# Designing a minibinder against an acyl carrier protein

A serine, set between an aspartate and a leucine, marks this site on an acyl carrier protein from Actinomycetes. In this protein family, it is the serine that normally carries the phosphopantetheine arm.

Target: MSPSEILTHLTAILVRVAEVDSAAVTADKSFVEDLDVDSLVLVEAVVVAEDEFGVRISDDDMEHISTVGELVGHIERASSSAAGETGPAEAAGVGAGSAGQA

Starting binder: NEYYLIRKEFSEETIERMFRLMLYFEAAQAGIEDPEAYAEEYRREFMRRLYELVRRRLERRAAQ

In silico complex, binder last:
């Protein structure tokens, strides 16, 4: 799943759970500072995202999630590691499997 | 009573998962080095905030 597809899906979750404006959701936006999302509501959205993307965000990673882009990156990384991906998007993460990781 | 209402909206597994993520997120914001040492005291506050969230959603639905 590409970062763009993740962002689109995550945006729908945020609209549904946190009542944000979909047009305001971009990778550079802070959940708390820019989107005015309550921390508990953010955590709920993360749990919903874990279930819908079939991934798990580590407790340590949660400490570093401040922006939409950071969450997208964690979802992408967790998705690639969990399943052995074949064809990532243009993002920095290369998932062609050249390192031999399944 | 309050817990029962929360359980109607969230499974026990989901509540625990949200608690863990919330604990680590809040600890980072507060500069707390050992979230696990803070966990037991924080659980009560977390459950209160979760109850308030559920209550507000139910009130909004009732207003529809």
């Amino acid at each position: 799943m590409s970062p763009s597809e993740i962002l689109t899906h995550l945006t729908a979750i945020l609209v549904r759970v946190a009542e944000v404006d979909s047009a305001a959701v971009t990778a550079d936006k802070s959940f708390v500072e820019d989107l005015d999302v309550d921390s508990l509501v953010l955590v709920e959205a993360v749990v919903v995202a874990e279930d819908e993307f079939g991934v798990r965000i580590s407790d340590d990673d949660m400490e570093h999630i401040s922006t939409v882009g950071e969450l997208v990156g964690h979802i992408e990384r967790a998705s690639s590691s969990a399943a052995g991906e074949t064809g990532p998007a243009e993002a920095a993460g290369v998932g062609a499997g050249s390192a031999g990781q399944a | 009573n309050e817990y029962y209402l929360i359980r109607k909206e969230f499974s026990e597994e989901t509540i625990e998962r949200m608690f863990r993520l919330m604990l680590y997120f809040e600890a980072a914001q507060a500069g707390i080095e050992d979230p696990e040492a803070y966990a037991e005291e924080y659980r009560r506050e977390f459950m209160r905030r979760l109850y308030e969230l559920v209550r507000r959603r139910l009130e909004r639905r009732a207003a529809q």

The serine is target S39. Beside it runs a hydrophobic strip of L40, L42, V43, V47 and M62, bordered by acidic residues. The 64-residue binder covers this surface mainly with helices 2 and 3. All structures and binding effects described here come from computation, not experiment. Each mutant is made from the best design so far and compared with it.

1. Y24R/L50V leaves predicted affinity about the same. Binder Y24 rests against target D59 and E63; arginine gives up E63 but forms a salt bridge with D59, plausibly an even trade. Binder position 50 still touches target L40 as valine. The starting design is kept.

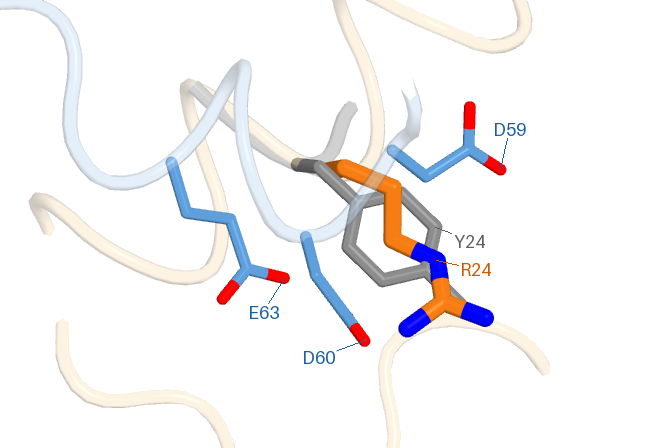
Y24R near target D59, D60 and E63, with the old side chain gray, the new one orange and target residues blue. The close-ups each come from a single predicted structure, whose polar contacts are dashed; some don't hold up in repeat predictions, and the text doesn't count them.

2. R17Y/R49F is a far poorer predicted binder. Binder R17 had lain against target V47 and paired with E50, while binder R49 paired with target D38 and hydrogen-bonded to S39. Aromatic rings cannot replace those salt bridges, which may explain why no reliable complex emerges.

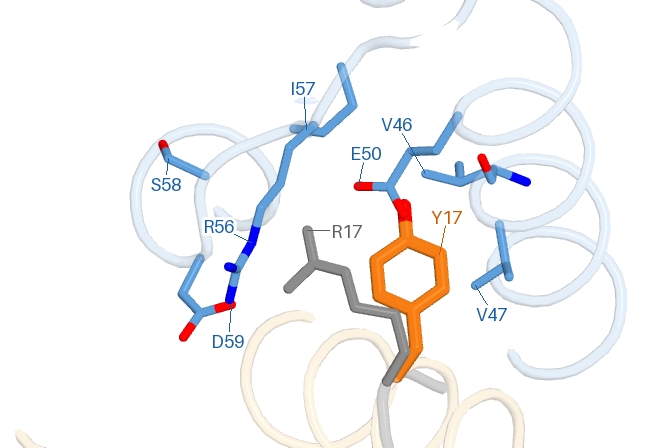
R17Y, superimposed on the earlier complex, near target V47, E50 and R56.

3. With L21I/F46G, predicted affinity falls sharply. Isoleucine keeps the leucine's contacts with target V43, V46 and M62, whereas glycine leaves no side chain to cover target L40. Glycine also tends to destabilize helices, making F46G the likelier cause, though neither edit is tested alone.

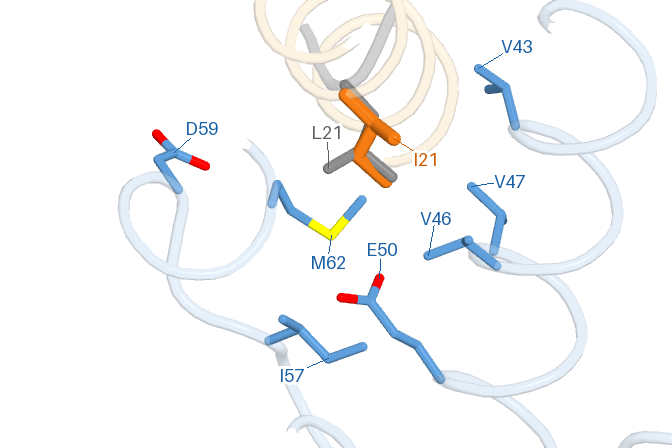
L21I among target V43, V46 and M62.

4. M22F/Q29R is a better predicted binder. Binder M22 touched target S39, L40 and V43; phenylalanine meets only V43. Position 29, previously without a steady contact, now grazes target V32. Binder F25 also reaches V32, and binder R49 settles against target L40. The gain may lie in this adjusted packing or in added positive charge near an acidic target. Both edits are carried forward.

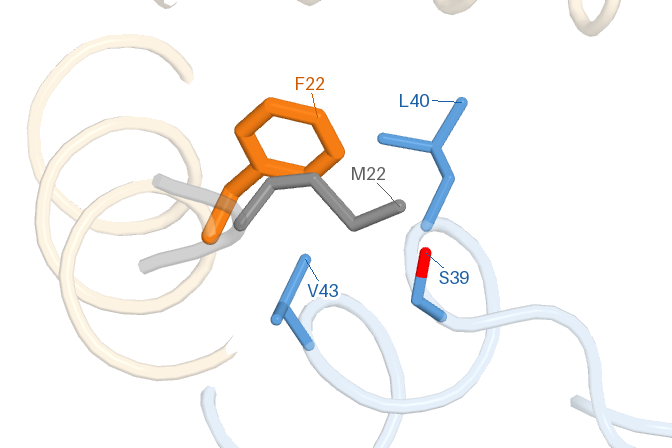
M22F beside target S39, L40 and V43.

5. R20Q/E26W is predicted to be strongly deleterious. Binder R20 formed a salt bridge with target D59, which glutamine only brushes. Tryptophan forfeits the hydrogen bond from binder E26 to target S39 and finds no lasting partner. Either lost polar contact could account for the decline.

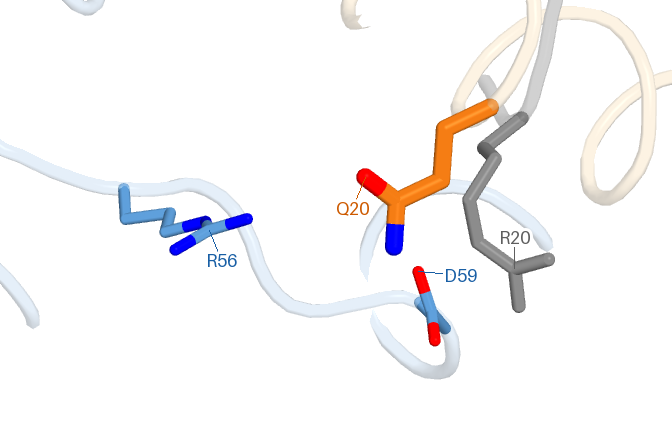
R20Q near target R56 and D59.

6. R29M/L53I is expected to be a weaker binder. Methionine sits more fully against target V32 than arginine did, and isoleucine preserves the contact with target L40. Binder F22 shifts from target V43 to L40. These contacts do not clearly explain the loss; the removed charge or isoleucine's poorer fit to a helix may contribute.

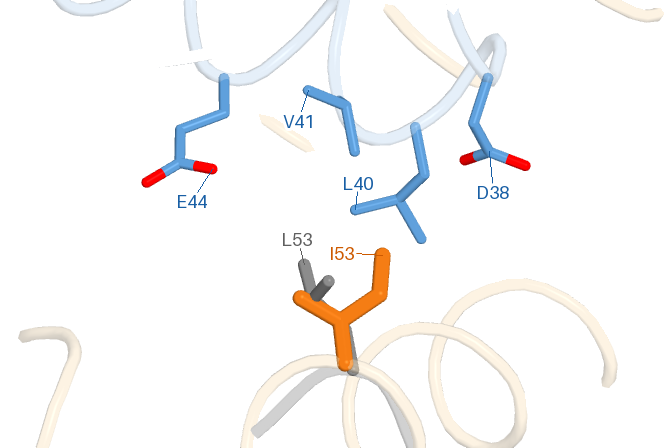
L53I near target L40, V41 and E44.

7. For A28I/R57D, predicted affinity drops steeply. Binder A28 lay against target E63, and binder R57 paired with target E44. Neither replacement holds a contact, and the binder shifts on the target. Aspartate may be repelled by E44, while isoleucine may be too bulky for the alanine's place.

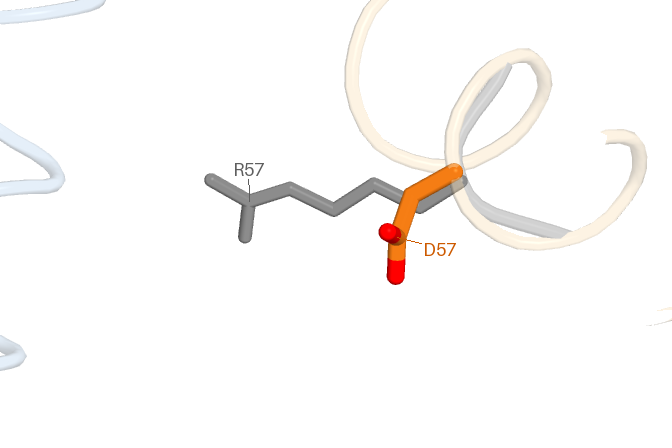
R57D, with the old binder superimposed on the new arrangement and no target residue close enough to draw.

8. E2Q/L21S is expected to be a stronger binder. Position 2 makes no steady target contact before or after, although glutamine removes a negative charge. Serine retains the leucine's contacts with target V43 and M62 but loses V46. Binder R17 exchanges its salt bridge to target D59 for one to D51. A smaller residue at 21 may let the helix seat differently, but the two effects cannot be separated. This becomes the best design so far.

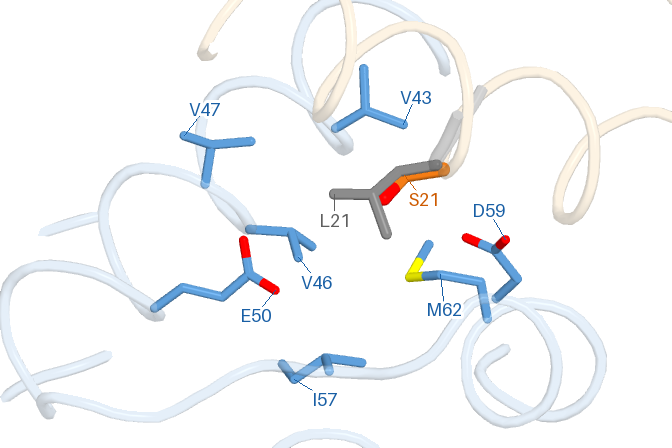
L21S facing target V43, V46 and M62.

9. F22R/F25Y is a much poorer predicted binder. Binder F25 had nestled among target V32, S39, L42 and M62; tyrosine here keeps only S39. Arginine at 22 still touches target V43, adds L40 and hydrogen-bonds to S39. Placing its charge over the hydrophobic strip may cost more than that bond returns and may disturb the neighboring ring.

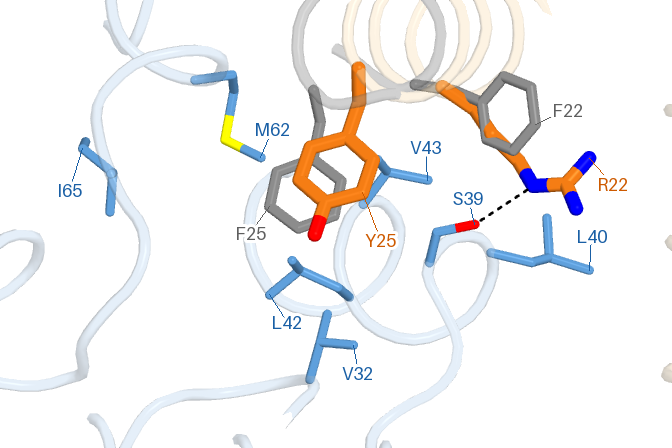
F22R and F25Y near target V32, S39, L42, V43 and M62.

10. R20E/R49Y is predicted to be highly deleterious, and no dependable complex is found. Glutamate puts a negative charge where binder R20 paired with target D59. Tyrosine cannot reproduce the salt bridge from binder R49 to target D38. As in mutant 2, losing two arginines together appears costly.

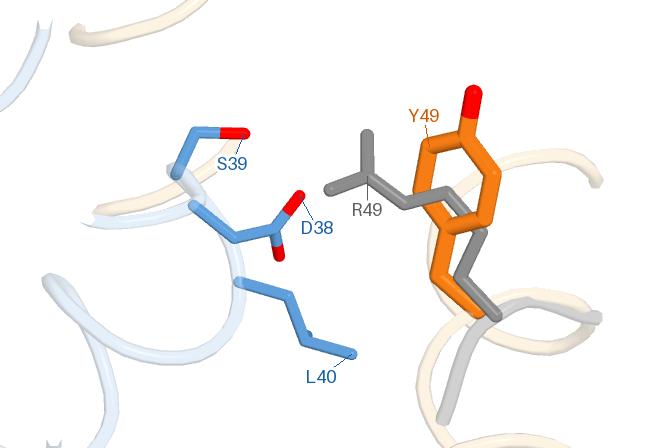
R49Y, superimposed on the earlier complex, near target D38, S39 and L40.

11. M18K/A28K lowers predicted affinity greatly. Binder M18 had lain across target V43, E44 and V47. The binder now docks differently, with K18 pairing with target D59 and K28 lacking the alanine's contact with target E63. Positive charge alone is evidently not enough, perhaps because position 18 faces largely nonpolar surface.

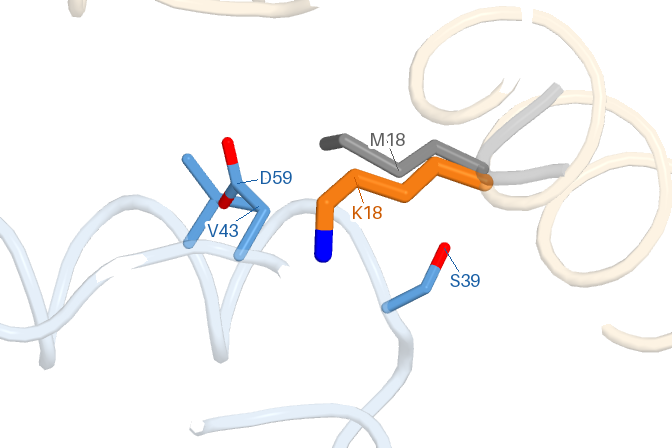
M18K, with the old binder superimposed on the new arrangement, near target S39, V43 and D59.

12. R20E/A28L is expected to be a far weaker binder. Leucine maintains the contact with target E63, but glutamate loses the salt bridge to target D59 and scarcely reaches it. Binder R17 turns from target D51 to D59, and binder F22 leaves target V43. Charge reversal is a plausible cause, though added bulk at 28 may also matter.

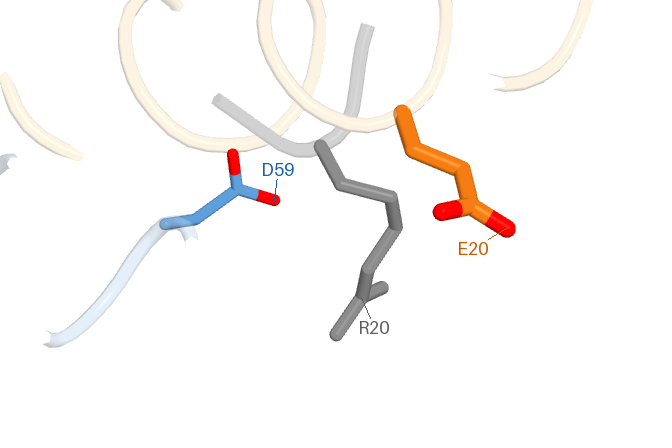
R20E beside target D59.

13. With R17N/F25L, predicted affinity falls a long way, and the binder cannot be placed with confidence. Asparagine lacks the reach and charge that paired binder R17 with target E50 and D51. Leucine probably fills the space between target V32, L42 and M62 less well than the ring of F25.

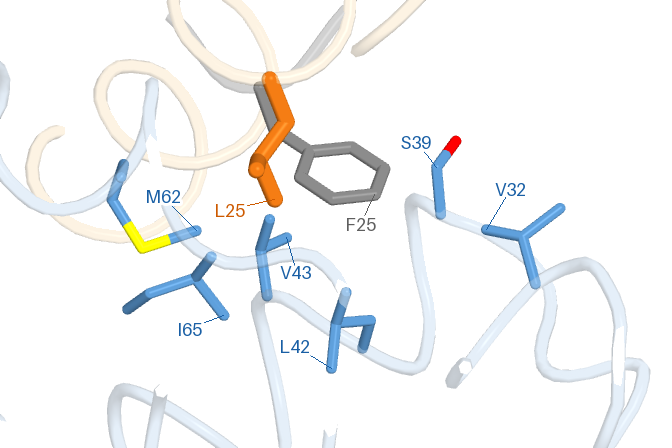
F25L, superimposed on the earlier complex, near target V32, S39, L42 and M62.

14. R17Q/R29Q is a much poorer predicted binder. Glutamine at 17 only skims target V47 and forms no salt bridge with E50 or D51. Glutamine at 29 loses target V32. Since the starting design also had Q29, the lost pairing at 17 is the more suggestive change, although both edits remove positive charge.

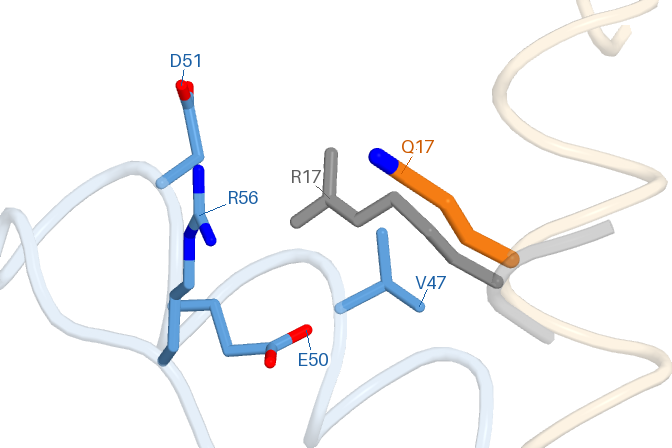
R17Q near target V47, E50, D51 and R56.

15. F22Y/F25Y is predicted to be neutral. Binder Y22 stays on target V43, and Y25 keeps target S39, L42 and M62 while losing V32. Binder R29 also leaves V32, hydrogen-bonding instead to target S66 and the backbone of E63 and I65. Because F25Y is tolerated here, the loss in mutant 9 points to F22R or its combination with Y25. The edits are not carried forward.

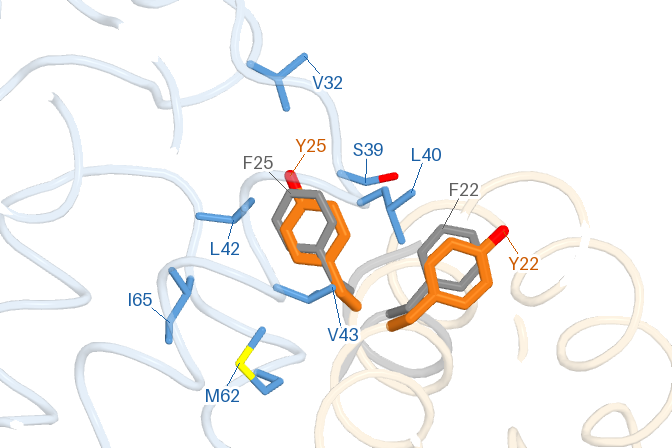
F22Y and F25Y near target S39, L42, V43 and M62.

16. R17W/F46W is predicted to be severely deleterious, with no credible complex. Tryptophan at 17 cannot form the arginine's salt bridges to target E50 and D51. At 46, it may be too large for the place phenylalanine occupied against target L40.

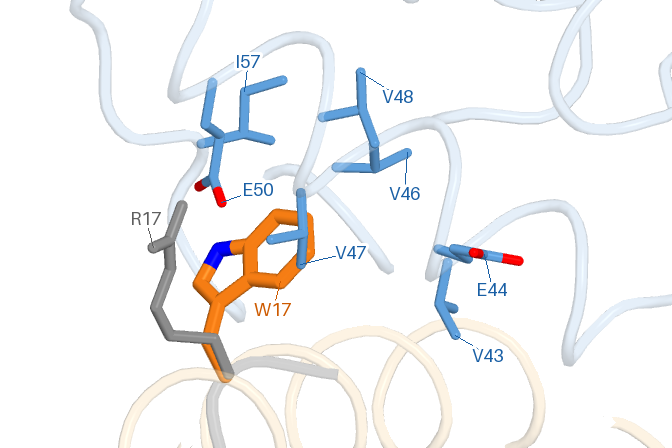
R17W, superimposed on the earlier complex, near target V43, V47 and E50.

The best design overall is mutant 8, which carries E2Q/L21S/M22F/Q29R. It is a far better predicted binder than the starting design, and its interface is modelled with confidence.

Final binder: NQYYLIRKEFSEETIERMFRSFLYFEAARAGIEDPEAYAEEYRREFMRRLYELVRRRLERRAAQ

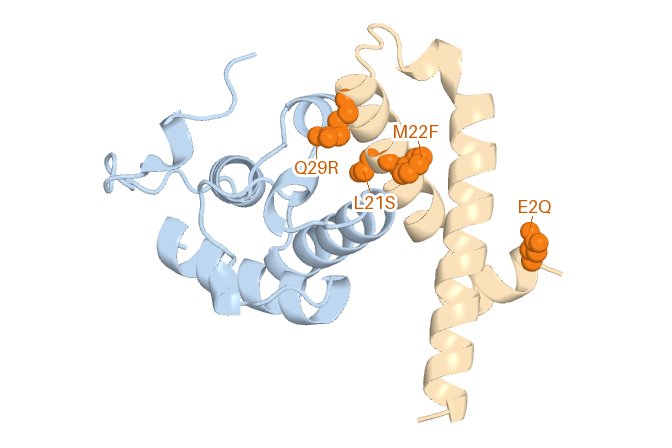
The final complex, with the target pale blue, the binder pale orange and the side chains that differ from the start as orange spheres.

The predictions favor a largely nonpolar center ringed by arginines, although paired edits leave each position's share uncertain. In the center, binder M18 and an aromatic residue at 22 cover target V43, phenylalanine or tyrosine at 25 meets target L42 and M62, and binder F46 covers target L40. Position 21 can be as small as serine. Around the edge, binder R17 pairs with target E50 and D51, R20 with D59, R49 with D38 and R57 with E44. Binder E26 and R49 hydrogen-bond to target S39, and binder R29 lies against target V32. Positions 24 and 50 appear more forgiving.

The predictions disfavor neutralizing or reversing these arginines, putting a charge at 18 or 22, enlarging A28, and replacing F46 with glycine or tryptophan.